# Designing a minibinder against a GatB/Yqey family protein

The target is a GatB/Yqey family protein from Katanobacteria, or possibly one domain of it. The binding site lies along a helix near its N-terminus.

Target sequence: MTVAQIKLKLYEAQKGRDALRVSVLRYLLAAINNAEIAFRTQGKMLGAADVESIIEKQIEQRVDSIQSYKAGNRQDLVDNEAAEMRILKELLDDAQ

Starting binder, 93 residues: SKKEMIEVLKKLIEAVKEEIKELLPSAEQIANMSDKELKELAEELLVEAAEKLEEELENLSLEEFKELIKEVIKLIVEELAAIREEERARRRR

Here is the predicted structure of the unmutated complex.
Amino acid sequence: MTVAQIKLKLYEAQKGRDALRVSVLRYLLAAINNAEIAFRTQGKMLGAADVESIIEKQIEQRVDSIQSYKAGNRQDLVDNEAAEMRILKELLDDAQ
Amino acid sequence: SKKEMIEVLKKLIEAVKEEIKELLPSAEQIANMSDKELKELAEELLVEAAEKLEEELENLSLEEFKELIKEVIKLIVEELAAIREEERARRRR
């Protein structure tokens, strides 16, 4: 999965007025940009495997949030986190 | 509309040609690229060009945008593949 591919998916989500997908992709691209800055200060280049690791970490964050929201009986928040997590998992599947 | 999509296509191709002049990997580097790497480079060039034409792209429907992106990537890949073949032919002489 390349940054350019994620940006193209963002354009499509914006055109399709898929607000949740736009939010997820913008947050992901912000995380990637921060990682690029951190890698540059270490003399490193961000690669496709690093992008996939960032996506995986964002999935793990949503798994943790789902457990917390379940404990608080907040099914509405569980459903939202699950929808965001599905979008991120689709990106990993498309990388195949 | 189809007429609007064709006008945006022309502008996008011209913007990609400018990106090719400024930031393209060398012919030697392109000659070493797989088909997958050429497509990924084409996508990078398209995104750079698209950022300069956001207002023009805004007027397209989702279906027009998808068709435009597919056609532009195809044309860029064909151009990069031609550069790749020209350099590989030069190496064989």

The site offers the target's nonpolar Ala4 and Leu8, aromatic Tyr11, polar Thr2 and Gln5, and charged Lys7, Glu12 and Lys15. The binder meets it with helices 3, 4 and 5 and a loop. All structures and outcomes here are computed, and none has been measured. Each round mutates the reference, meaning the best design so far, and mutations always refer to the binder.

Round 1. What happens when E51R in helix 3 is paired with F65Y in helix 5? Prediction: the pair is expected to hurt. The binder's Glu51 forms a salt bridge with target Lys7, whereas arginine puts a positive charge beside that lysine. Tyr65 keeps the phenylalanine's packing against target Tyr11, Glu12 and Lys15 and adds a hydrogen bond to the Leu8 backbone. Repulsion is a plausible cause, although the two mutations are not tested apart.

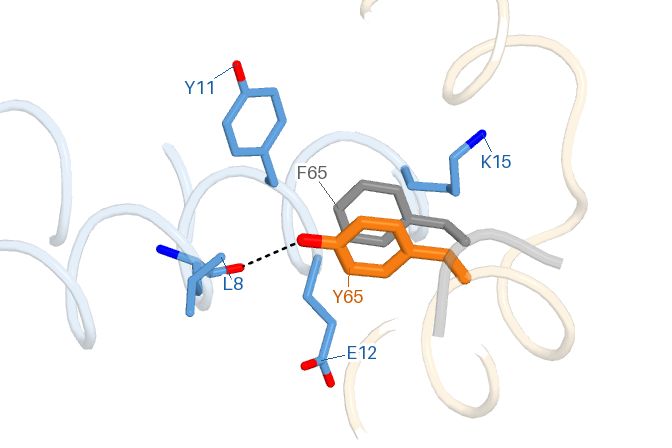
F65Y beside target Leu8, Tyr11, Glu12 and Lys15, with the old side chain gray, the new one orange and target residues blue. These views use one predicted model apiece and draw its polar contacts as dashes; a bond that most other predictions lack is treated as absent in the text.

Round 2. How does I69V, in helix 5, fare? Prediction: it comes out ahead and joins the reference. Isoleucine here has no consistent contact with the target, while valine rests against target Leu8. The smaller side chain may let the helix settle closer to that leucine.

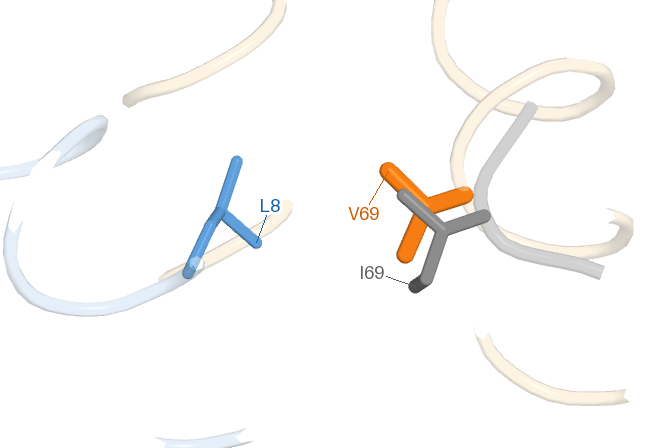
I69V and target Leu8.

Round 3. What do L62V and K66Y do to helix 5? Prediction: they are strongly disfavored by the calculation. The binder's Leu62 lies against both Glu12 and Lys15 of the target, but the shorter valine reaches only Lys15. Lys66 also leans on target Glu12, which tyrosine merely grazes. Both mutations thus withdraw contact from the same glutamate, which probably contributes to the loss.

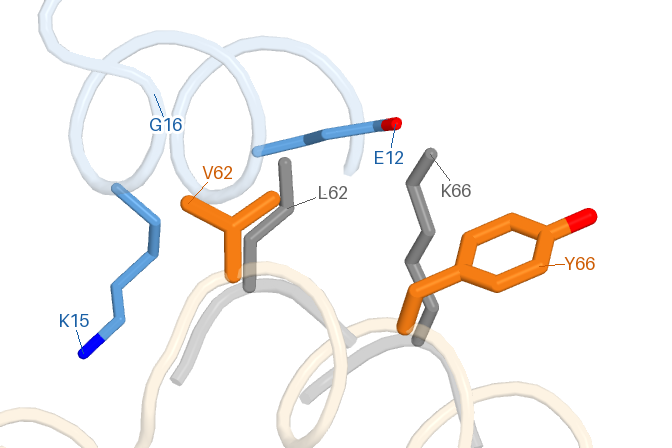
L62V and K66Y near target Glu12, Lys15 and Gly16.

Round 4. Does reversing a charge in helix 4 with E58R matter? Prediction: the result is about level, and the reference stays. Either residue hydrogen-bonds to target Lys15 through its own backbone, so the side chain seems to matter little.

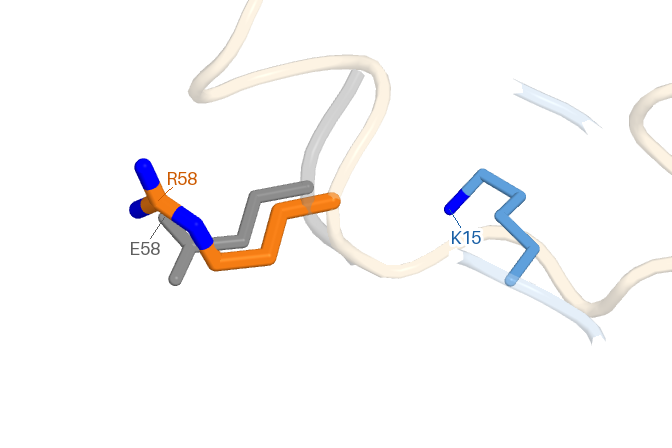
E58R and target Lys15.

Round 5. What follows from V47Y in helix 3 together with V69L? Prediction: the design comes out far behind. In the reference, Val47 nestles among target Ala4, Lys7 and Leu8, and Val69 also meets Leu8. The variant cannot be placed reliably on the target. Larger side chains may crowd a close fit, but neither can be singled out.

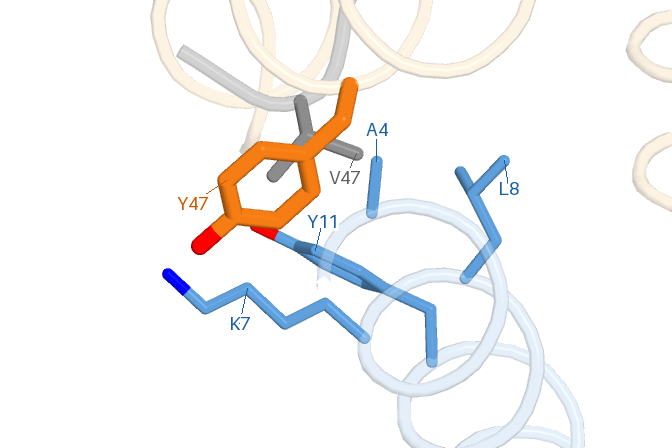
V47Y with target Ala4, Lys7, Leu8 and Tyr11.

Round 6. How about E51L with the loop mutation L60M? Prediction: this is expected to hurt considerably. Leucine gives up Glu51's salt bridge to target Lys7 and only brushes Tyr11. Methionine preserves the loop's backbone hydrogen bond to target Lys15. The lost charge pair, shared with round 1, is the likelier explanation.

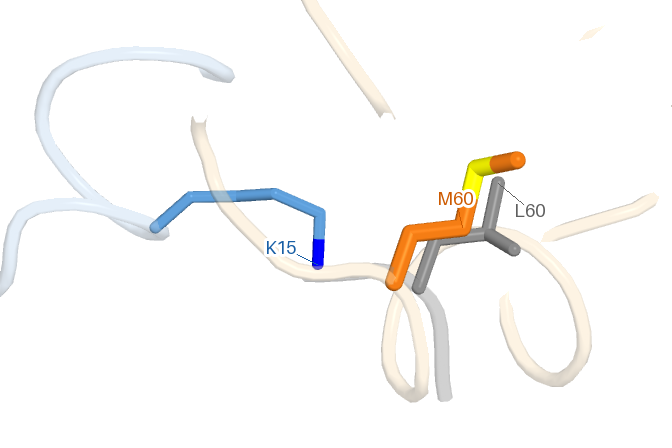
L60M and target Lys15.

Round 7. What if E40S, E43W, E44V and E54W replace four glutamates in helices 3 and 4? Prediction: the calculation strongly disfavors the set. In the reference, Glu40 touches target Thr2, Glu43 hydrogen-bonds to Gln5 and lies against Leu8, Glu44 skims Ala4, and Glu54 hydrogen-bonds to Tyr11. Afterward, no dependable binding arrangement emerges. Lost hydrogen bonds, two bulky tryptophans and reduced negative charge could all contribute.

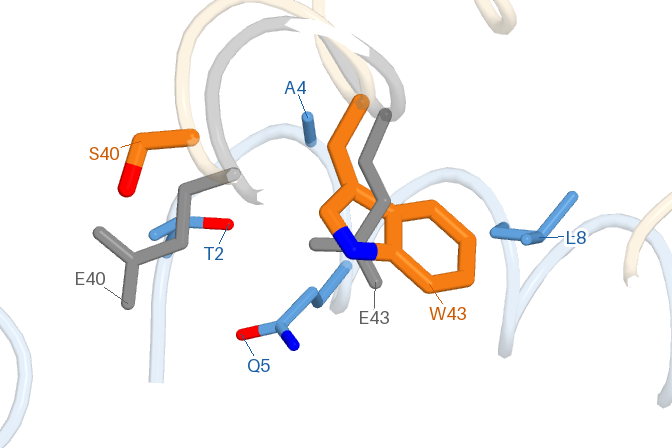
E43W and E40S near target Thr2, Ala4, Gln5 and Leu8.

Round 8. What comes of K2R in helix 1 and L53K in a loop? Prediction: they are favored by the calculation, and both are carried forward. Neither position makes lasting contact with the target before or after, so the contacts do not explain the gain.

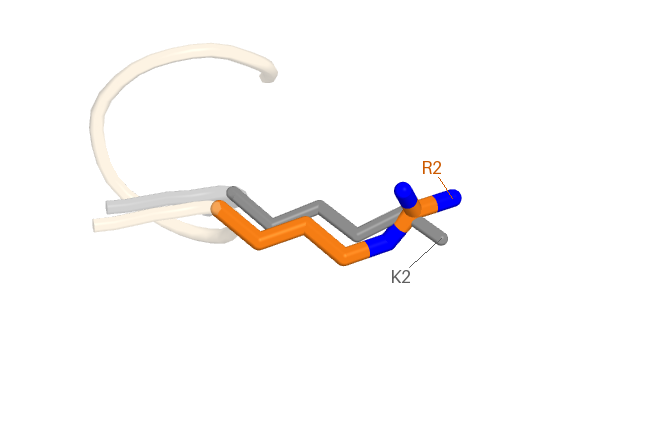
K2R, with no target residue near enough to draw.

Round 9. Where do L57M in helix 4 and L60G in the following loop leave the design? Prediction: far behind the reference. Both leucines use their backbones to hydrogen-bond with target Lys15, and the variant has no trustworthy placement. Glycine retains the bonding atoms, but its flexibility may loosen the loop that positions them. The methionine's share is unknown.

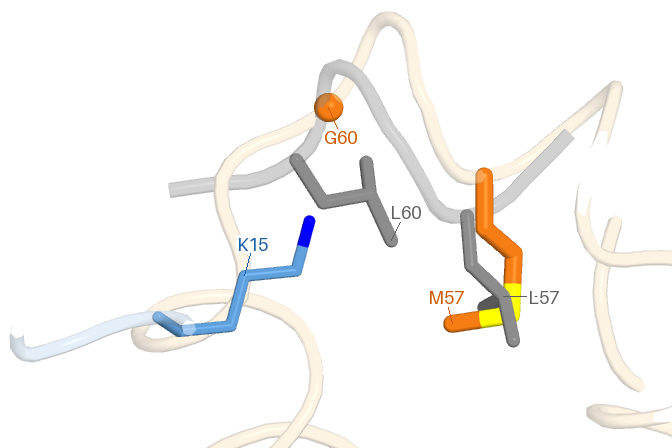
L57M and L60G near target Lys15, with the variant overlaid on the earlier design's pose.

Round 10. What is the combined effect of A50M, E54D, L57V and K66L? Prediction: little change is expected, so the reference stands. Methionine keeps Ala50's contact with target Tyr11, and leucine keeps Lys66's contact with target Glu12. The shorter Asp54 loses the hydrogen bond to Tyr11, while Val57 gains packing on that tyrosine and retains its backbone bond to Lys15. Gains and losses may cancel.

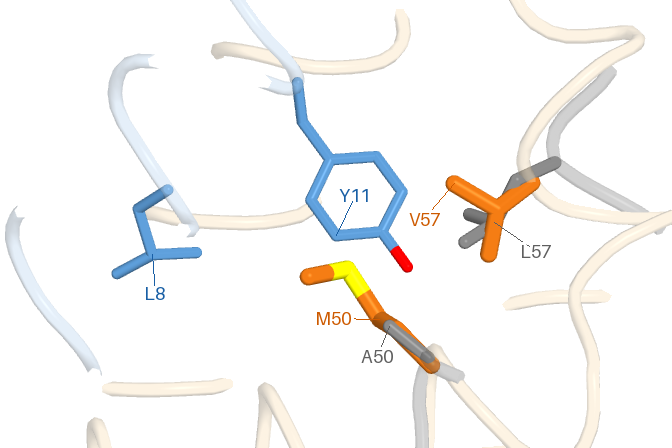
L57V and A50M with target Leu8 and Tyr11.

Round 11. How does L57V do alongside L9K, L68I and E87A? Prediction: the combination is expected to help, and all four enter the reference. Val57 again adds contact with target Tyr11 while keeping the backbone bond to Lys15, and the binder's Val69 renews its packing against target Leu8. The other three positions, in helices 1 and 5, make no steady contact. Val57 offers the most visible explanation, but no variant isolates it.

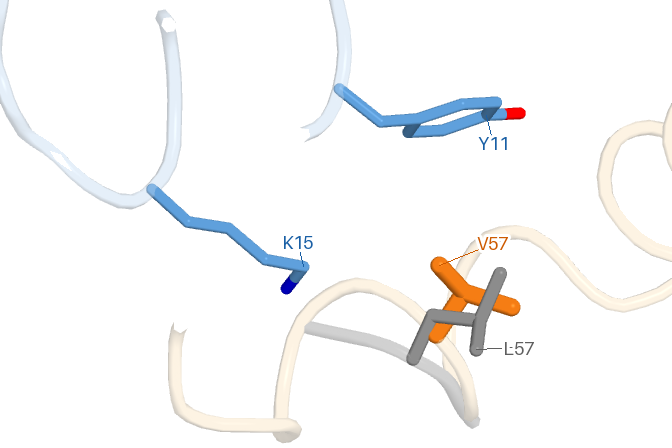
L57V with target Tyr11 and Lys15.

Round 12. What does V69K bring? Prediction: roughly a tie, and valine stays. Lysine still lies against target Leu8, presumably using its hydrocarbon stem, and adds a salt bridge to Glu12. The binder's Glu44 and Leu46 also gain packing on target Ala4 and Leu8, respectively. More contacts need not raise predicted affinity, perhaps because ordering a lysine and stripping away its water carry a cost.

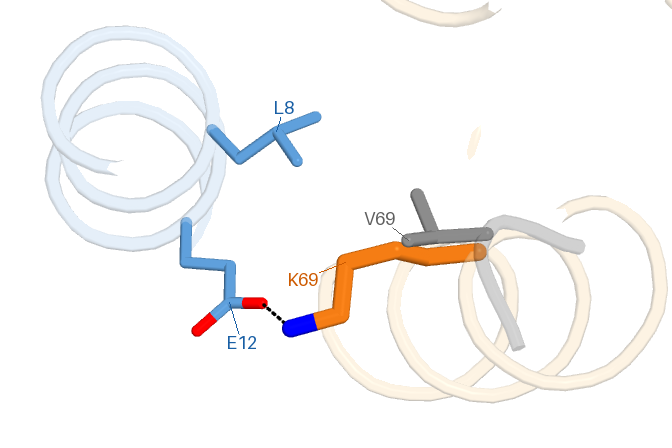
V69K with target Leu8 and Glu12.

Round 13. What about E44F, V47E and A50L in helix 3, plus S61Q in the loop? Prediction: together they are heavily disfavored. Glu47 still meets target Ala4 and Lys7 but loses Leu8. Phe44 only skims Ala4, as before, Leu50 stays on Tyr11, and Gln61 drops a faint contact with Lys15. The binder's Val57 and Val69 also lose their packing on target Tyr11 and Leu8. A charge in a nonpolar spot, extra bulk nearby, or both may shift the interface.

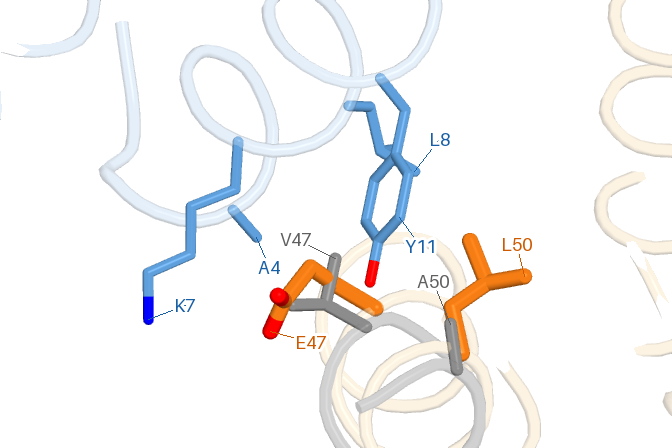
V47E and A50L with target Ala4, Lys7, Leu8 and Tyr11.

Round 14. How do E43D and L62K compare with the reference? Prediction: they come out far behind. Asp43 keeps the hydrogen bond to target Gln5 but, being a carbon shorter, no longer reaches Leu8. Lys62 touches target Lys15 but loses Glu12, despite their opposite charges. Lost packing at either position could account for the result.

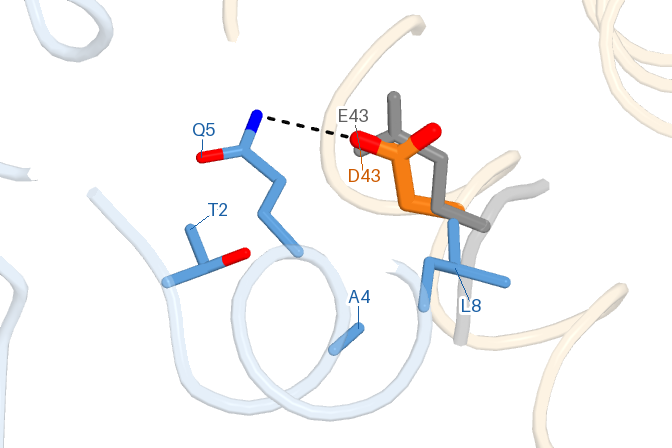
E43D with target Thr2, Ala4, Gln5 and Leu8.

Round 15. Does the loop mutation P25K make a difference? Prediction: it is expected to hurt. Neither residue steadily touches the target, so contacts give no reason. Proline's rigidity may support the binder's own shape.

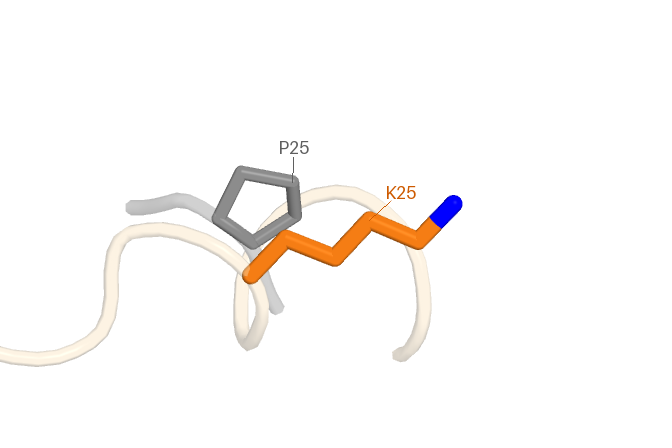
P25K, with no target residue near enough to draw.

Round 16. What happens with F65I? Prediction: it is strongly disfavored by the calculation. The binder's Phe65 spans target Tyr11, Glu12 and Lys15, and with isoleucine the complex is no longer modelled with confidence. This single mutation suggests that being hydrophobic is not enough here, and that the ring's breadth and flat shape matter.

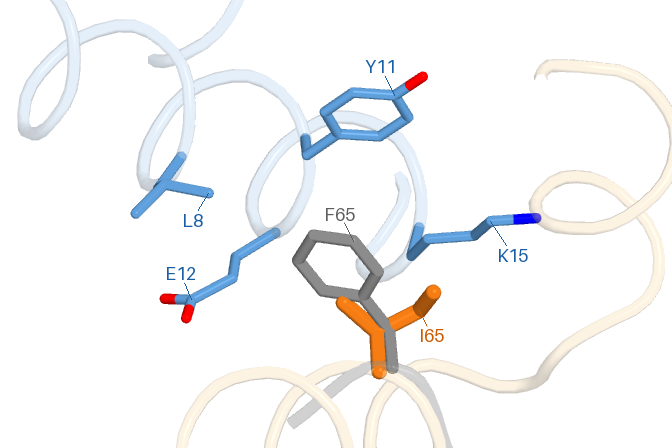
F65I with target Leu8, Tyr11, Glu12 and Lys15.

The best design overall is the reference from round 11, carrying K2R, L9K, L53K, L57V, L68I, I69V and E87A. It comes out far ahead of the start in the prediction, with a confidently modelled interface.

Final sequence: SRKEMIEVKKKLIEAVKEEIKELLPSAEQIANMSDKELKELAEELLVEAAEKKEEEVENLSLEEFKEIVKEVIKLIVEELAAIREEARARRRR

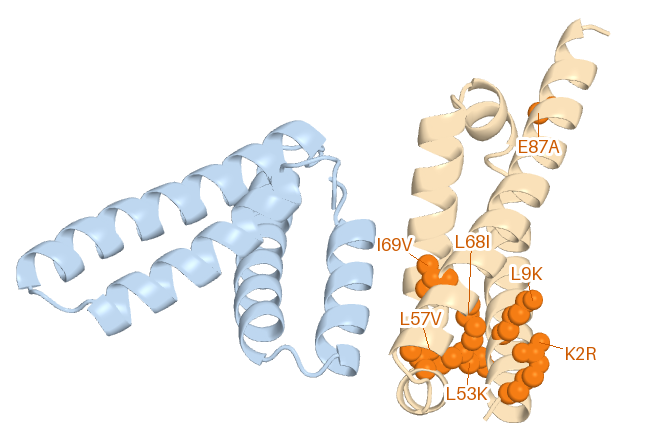
The final complex, with the target pale blue, the binder pale orange and side chains that differ from the start as orange spheres.

What does this target want from a binder? The predictions favor closely fitted nonpolar side chains along its helix: compact Val47 against target Ala4, Lys7 and Leu8, Ala50 and Val57 against Tyr11, Leu62 across Glu12 and Lys15, and aromatic Phe65 across Tyr11, Glu12 and Lys15. Binder position 69 can meet target Leu8 with valine or lysine, and position 66 can meet Glu12 with lysine or leucine.

Around that packing, they favor the binder's Glu40 on target Thr2, Glu43 reaching both Gln5 and Leu8, Glu51 paired with Lys7, and the backbones of positions 57, 58 and 60 holding Lys15. They disfavor isoleucine at 65 and lysine in place of Pro25. Judging from combined mutations, and so less certainly, they also argue against bulk or charge at 47, losing the acid at 51, shortening 43, glycine at 60, and changes at 62 or 66 that pull away from target Glu12.